Designing a minibinder for an Acidobacteriaceae DUF2147 domain-containing protein

Target sequence: MRCKSAVLLVGLMVCSTVLRAQKSTLLGDWREPTGSVLRIGYCGTEVCMKIISVSAHAPATVDIHNLNPGQRNRALCNLEIGSHFSLTDPTHASGGALYDPKSGRTYHGTMSVEGNDLKLRGYIGAPIFGKTETWHRVSEKIAVCASNGGR

Starting binder sequence: MFTEEQKELWRQFSPEERKNAKKTYKNLKPPVDVKENLEAMQKKTKYLEKKLKSGKISPKERELFALLLYFLYKYYRNGGKDGGDDDDDDLDE

This is the structural model for those sequences.
Amino acid sequence: MRCKSAVLLVGLMVCSTVLRAQKSTLLGDWREPTGSVLRIGYCGTEVCMKIISVSAHAPATVDIHNLNPGQRNRALCNLEIGSHFSLTDPTHASGGALYDPKSGRTYHGTMSVEGNDLKLRGYIGAPIFGKTETWHRVSEKIAVCASNGGR
Amino acid sequence: MFTEEQKELWRQFSPEERKNAKKTYKNLKPPVDVKENLEAMQKKTKYLEKKLKSGKISPKERELFALLLYFLYKYYRNGGKDGGDDDDDDLDE
């Protein structure tokens, strides 16, 4: 670290803001196994994700399996499904919540990036009771959701 | 493989603890991929066994241990597949 140690408080703040804002490889657009695309970005100091393109193979365009009947008509497009993630380093986040529209269940979540692959892990209870999916970085332009749950 | 030692450890839990573990298993098994997590489950089971034997296991850790033993039992009973429909409670005797 090349921050000047003579002013620890100032040096720490400068290093922290630069490292967090510019080095996370989690940010961006990711395609999940069924073909939907999710955008990972900052939500305040945390990391969140939302659906920006719904797979053509999706059985519905609304959240029909939500366990709360009053939520079942909400659009999948632009739905936040990941929240409360904290970066632990530029390629890892933990402590998150992941909502799965197919089951209506919310899981604990962690993420890590290796190159163009995102390893997304959802679990219930202890971390060993889970499943890992691999999502792939989207680098091409895609048609994204309209504000009212378009595509 | 689910060993005779692991069966003996399972029997040390109360009937209510075992019942709760089976109920939790039923609620978790669809999303849990036991094969993916097998090495981690076995490692955690060994760790919790040591805590049980030393008397330092917390109530939450006891719940986890019973659940892990049941996940491993079901996995090996079904030849490495999740779930099974055999009526098989020989684990409880």

Every structure and binding effect described here is computed, not measured.

1. Q: In helix 3, the binder's Asn37 hydrogen-bonds to the target's Arg121 and Gly130 backbone. Does isoleucine in place of Asn37 make the binder less effective? A: Yes, it is predicted to be far less effective, so the starting design stays. No reliable complex emerges, probably because a hydrocarbon side chain can make neither hydrogen bond.

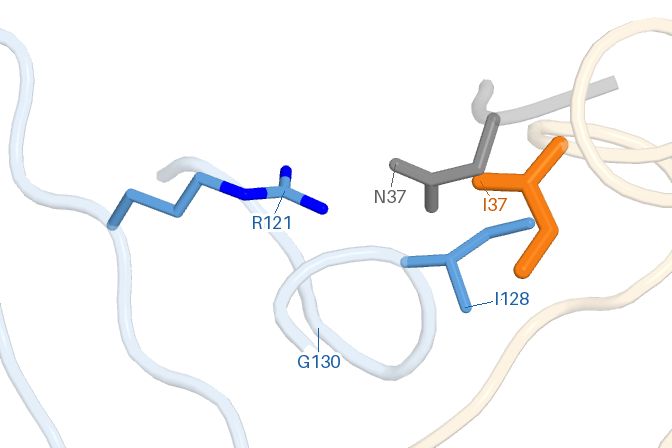
Isoleucine in place of Asn37 near Arg121 and Gly130, with the old side chain gray, the new one orange and target residues blue. These views use one predicted model apiece and draw its polar contacts as dashes; a bond that most other predictions lack is treated as absent in the text.

2. Q: The binder's loop residue Val32 rests against the target's Phe129. What does glutamine in place of Val32 do to affinity? A: It lowers predicted affinity, and valine stays. The binder's placement becomes uncertain. A longer, polar side chain may fit poorly beside this aromatic ring.

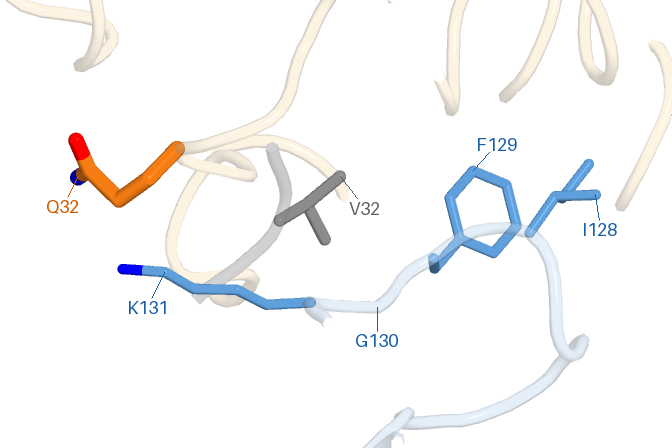
Glutamine in place of Val32, near the target's Phe129.

3. Q: Glu36, in binder helix 3, forms a salt bridge with the target's Arg121 and hydrogen-bonds to Thr132's side chain and backbone. With serine in place of Glu36, how does binding compare with the starting design? A: It is predicted to be much worse, so glutamate remains. The model finds no convincing arrangement. Serine is uncharged and likely too short to reach these partners.

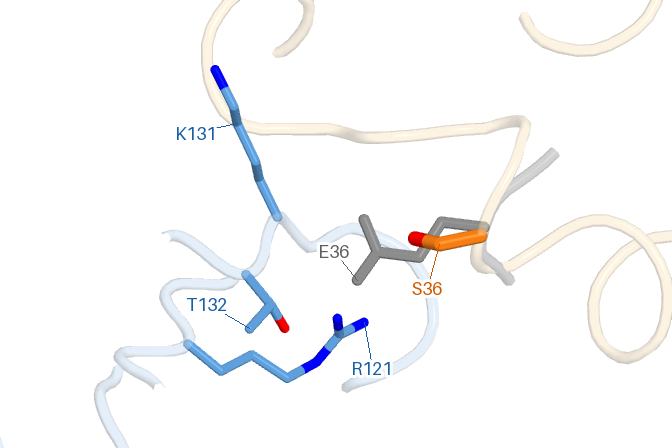
Serine in place of Glu36, near the target's Arg121 and Thr132.

4. Q: Leu28, in binder helix 2, touches the target's Ile124 and Phe129. With tyrosine in place of Leu28, does the binder attach better? A: Yes, far better in the prediction, and this becomes the best design so far. Tyr28 keeps both contacts and adds the target's Gly125, suggesting that its broad ring covers this loop more fully. Elsewhere, the binder's Asp33 now packs against target Lys131, and Glu36 against Lys131 and Thr132, while the binder's Lys44 leaves target Ile128.

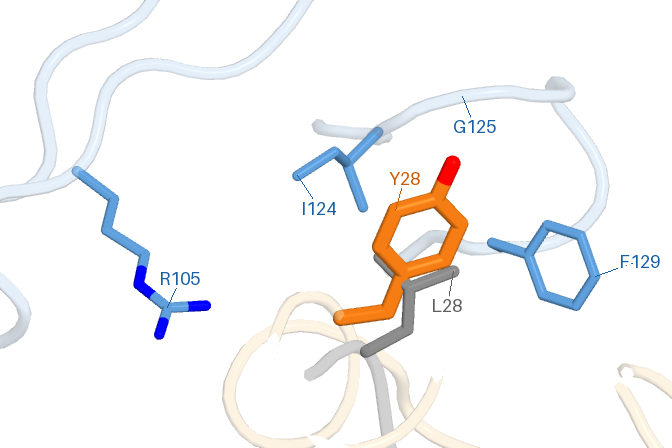
Tyrosine in place of Leu28, near the target's Ile124, Gly125 and Phe129.

5. Q: Leu67, in binder helix 4, lies against the target's Phe129. Does lysine in place of Leu67 compromise recognition? A: Yes, predicted recognition suffers badly, and the Tyr28 design stands. No dependable binding mode appears. Lysine probably brings a charge into the nonpolar cluster around Phe129, where shedding water would be costly.

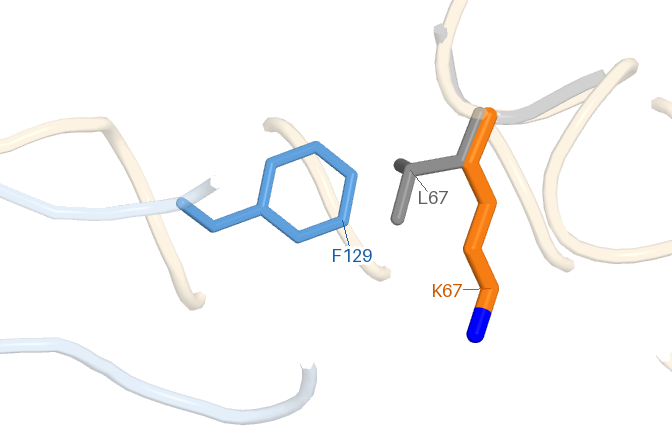
Lysine in place of Leu67, near the target's Phe129.

6. Q: The binder's loop residue Asp33 makes a backbone-to-backbone hydrogen bond with the target's Gly130 and touches Lys131. Is there any benefit from asparagine in place of Asp33? A: None. It is a predicted liability, and aspartate stays. Both contacts persist, so they do not explain the decline. Losing a negative charge near Lys131 is one possible cause.

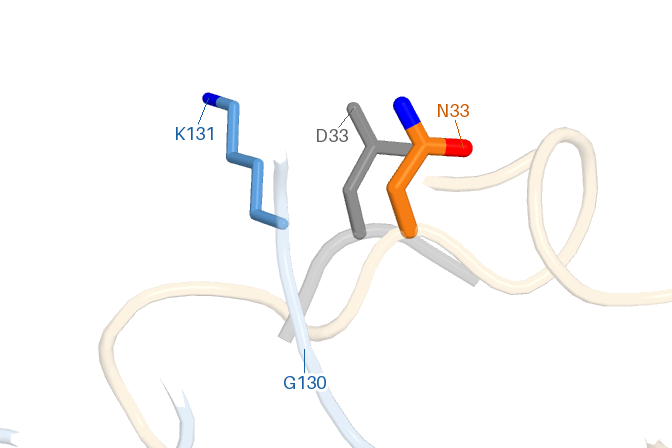
Asparagine in place of Asp33, near the target's Gly130 and Lys131.

7. Q: Met41, in binder helix 3, packs against the target's Ile128 and Phe129. Does threonine in place of Met41 make the binder less effective? A: Yes, much less effective by prediction, and the mutation is dropped. The complex cannot be modelled with confidence. Short, partly polar threonine probably cannot span the two hydrophobic residues.

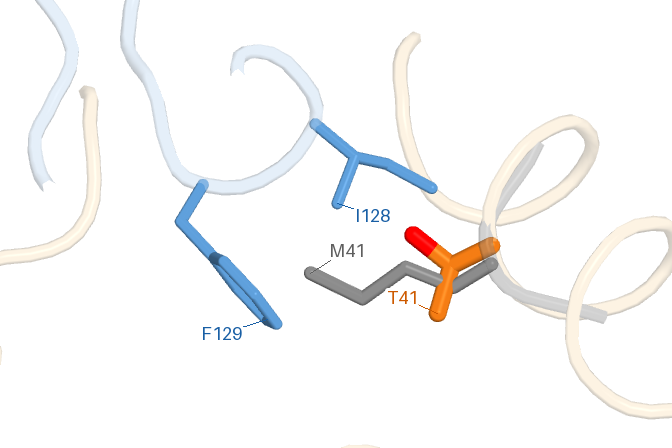
Threonine in place of Met41, near the target's Ile128 and Phe129.

8. Q: What does arginine in place of Met41, the binder residue against target Ile128 and Phe129, do to affinity? A: It sharply lowers predicted affinity, so methionine remains. The binder has no well-defined position. Arginine has length and flexibility, but its bulky, charged tip likely suits this greasy patch poorly.

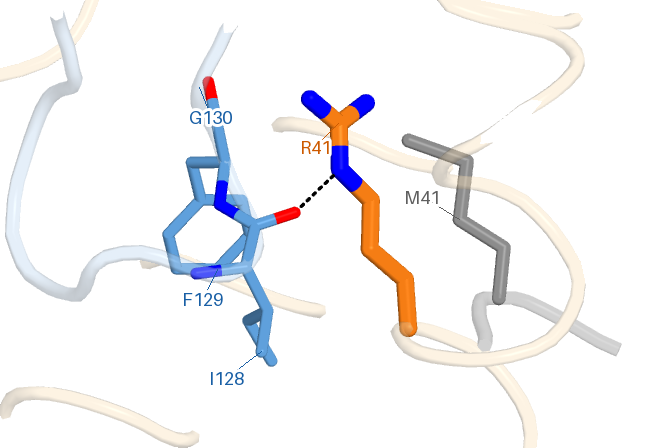
Arginine in place of Met41, near the target's Ile128 and Phe129.

9. Q: The binder's Val32 contacts the target's Phe129. With leucine in place of Val32, how does binding compare with the best design so far? A: It is predicted to be far worse, and valine is kept. No trustworthy complex forms in the model. Leucine is nonpolar too, so its extra length or different branching is the likely problem.

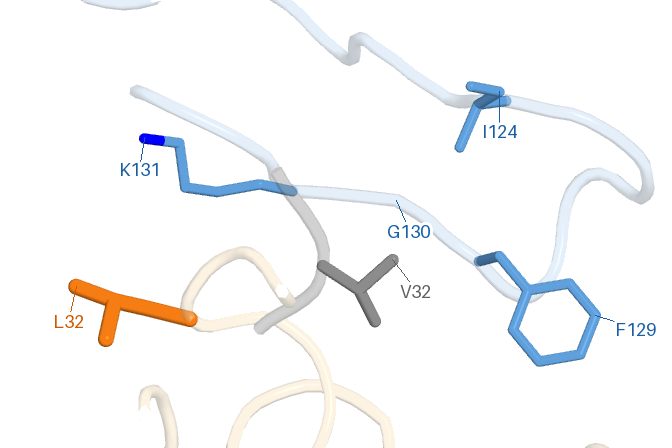
Leucine in place of Val32, near the target's Phe129 and Gly130.

10. Q: The binder's Tyr28 touches the target's Ile124, Gly125 and Phe129. With phenylalanine in place of Tyr28, does the binder attach better? A: No, it is expected to attach much less well, so tyrosine stays. The docking becomes unreliable. Only the hydroxyl is removed, which suggests that it matters, although no hydrogen bond from it to the target is seen.

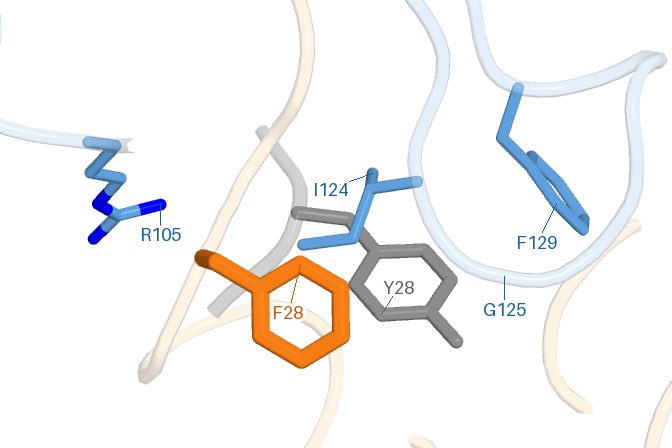
Phenylalanine in place of Tyr28, near the target's Ile124, Gly125 and Phe129.

11. Q: Does isoleucine in place of Met41, the binder's contact with target Ile128 and Phe129, compromise recognition? A: Yes, severely in the prediction, and methionine is retained. No credible bound structure results. Taken with threonine and arginine, this suggests that the site needs a side chain that is at once nonpolar, long and unbranched.

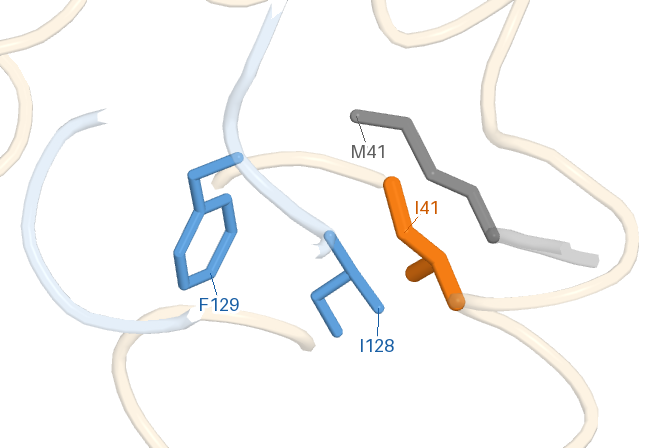
Isoleucine in place of Met41, near the target's Ile128 and Phe129.

12. Q: The binder's Val32 sits against the target's Phe129. Is there any benefit from alanine in place of Val32? A: None. It is a large predicted liability and is discarded. The binder's position is unresolved. Alanine may leave a gap where glutamine and leucine are too long, which points to a close fit for valine.

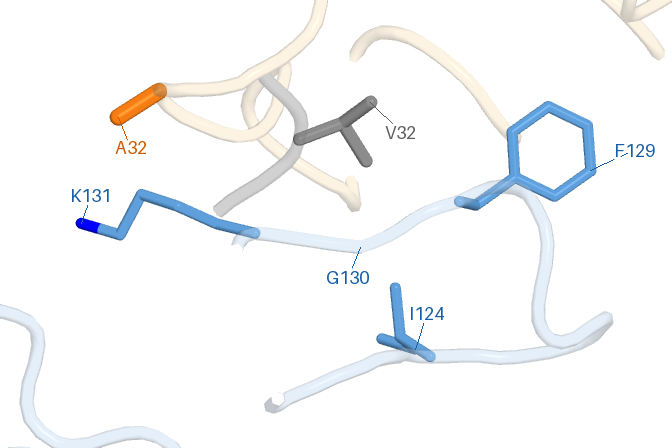
Alanine in place of Val32, near the target's Phe129 and Gly130.

13. Q: The binder's Asn37 bridges the target's Arg121 and Gly130 backbone. Does histidine in place of Asn37 make the binder less effective? A: Yes, the computed loss is large, and asparagine stays. The model cannot place the binder reliably. Histidine can form hydrogen bonds, but its larger ring probably presents them in the wrong geometry.

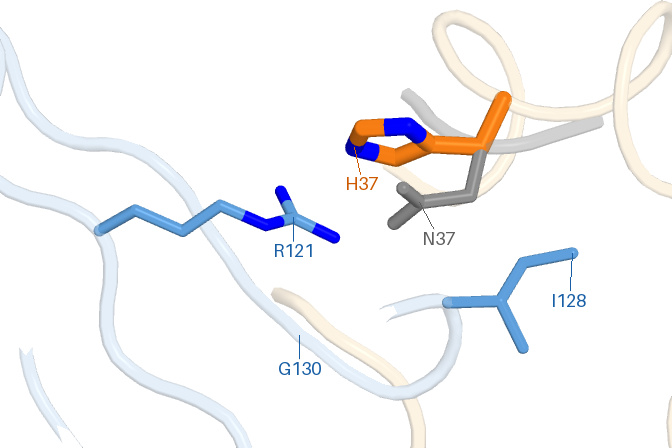
Histidine in place of Asn37, near the target's Arg121 and Gly130.

14. Q: What does aspartate in place of Asn37, the binder's hydrogen-bonding partner for target Arg121 and Gly130, do to affinity? A: It greatly lowers predicted affinity and is not kept. No clear binding mode is found. Aspartate could pair with arginine, but it lacks the amide NH2 that likely donates to Gly130's carbonyl. The site seems to need a compact donor and acceptor together.

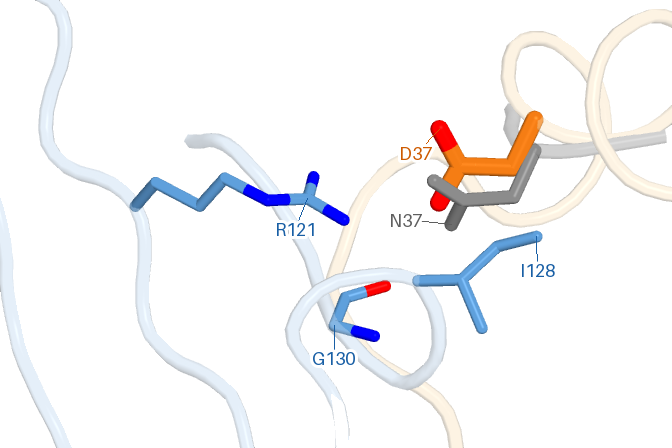
Aspartate in place of Asn37, near the target's Arg121 and Gly130.

15. Q: Pro31, in binder helix 2, touches the target's Tyr107. With tyrosine in place of Pro31, how does binding compare with the best design so far? A: It is predicted to be far better, and Tyr31 is carried forward alongside Tyr28. The new ring contacts the target's Arg105 and Ile124 as well as Tyr107, while the binder's Asp33 loses its contact with target Lys131. The gain plausibly comes from covering more surface, linking a target strand to the nearby loop.

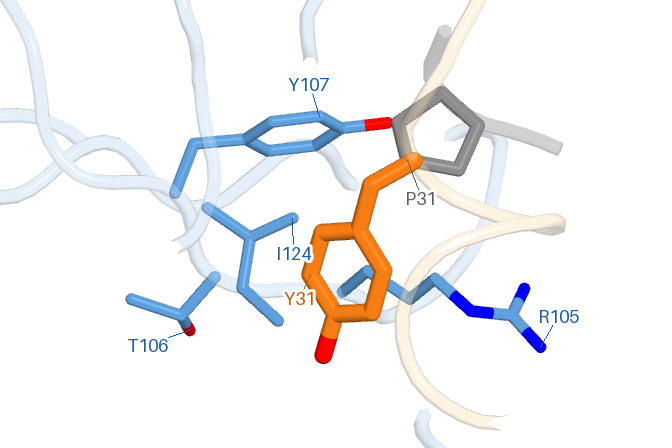
Tyrosine in place of Pro31, near the target's Arg105, Tyr107 and Ile124.

16. Q: With Tyr31 present, the binder's Tyr28 still meets the target's Ile124, Gly125 and Phe129. Does phenylalanine in place of Tyr28 now help the binder attach? A: No, predicted attachment is much poorer, and both tyrosines stay. Phe28 touches the same three residues, so the contacts offer no explanation. Still, removing this hydroxyl is costly in both backgrounds.

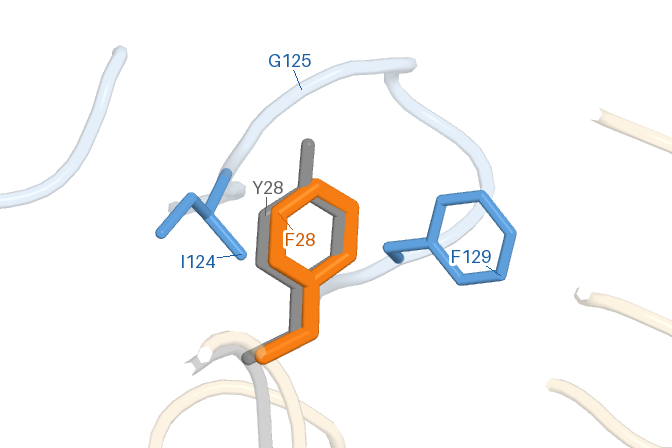
Phenylalanine in place of Tyr28, beside the target's Ile124, Gly125 and Phe129.

17. Q: The binder's Tyr31 lies against the target's Arg105, Tyr107 and Ile124. Does phenylalanine in place of Tyr31 compromise recognition? A: No, predicted recognition is about the same, and tyrosine is kept. Phe31 retains Tyr107 but trades Arg105 and Ile124 for the target's Gly122, Tyr123, Gly130 and Lys131. The binder's Asn27 gains hydrogen bonds to target Arg105, and its Asp33 touches target Lys131 again. These new contacts may offset those lost, leaving the hydroxyl dispensable.

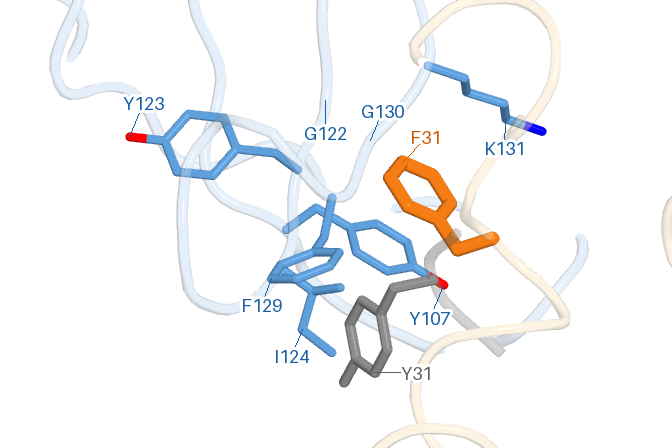
Phenylalanine in place of Tyr31, near the target's Tyr107, Gly122, Tyr123, Gly130 and Lys131.

The best design overall comes from round 15, with tyrosine in place of both Leu28 and Pro31. Its interface is modelled with confidence, and it is predicted to bind far better than the starting design.

Final binder sequence: MFTEEQKELWRQFSPEERKNAKKTYKNYKPYVDVKENLEAMQKKTKYLEKKLKSGKISPKERELFALLLYFLYKYYRNGGKDGGDDDDDDLDE

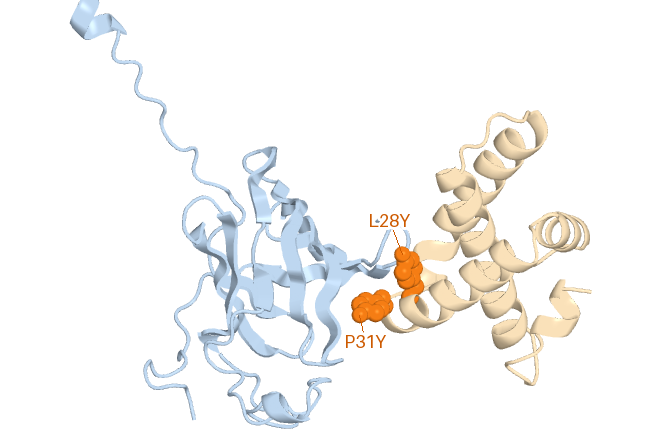
The whole final complex, with the target pale blue, the binder pale orange and the side chains that differ from the start as orange spheres.

The predictions favor a closely fitted nonpolar cradle for the target's Phe129, built from the binder's Tyr28, Val32, Met41, Leu64, Leu67, Leu68 and Phe71, with Ala40 and Met41 covering target Ile128. Shape counts as well as hydrophobicity: compact valine is preferred at binder position 32 and long, flexible methionine at 41. Aromatic rings are favored in helix 2, specifically tyrosine at 28 against the target's Ile124 and Gly125, and either tyrosine or phenylalanine at 31 against its Tyr107.

Beside this cradle, the predictions favor precise polar partners: binder Glu36 for the target's Arg121 and Thr132, Asn37 for Arg121 and the Gly130 backbone, and Asp33 pairing its backbone with Gly130. They argue against positive charge at binder positions 41 and 67, resizing Val32, giving up the acids at 33 and 36, replacing the amide at 37, or removing Tyr28's hydroxyl.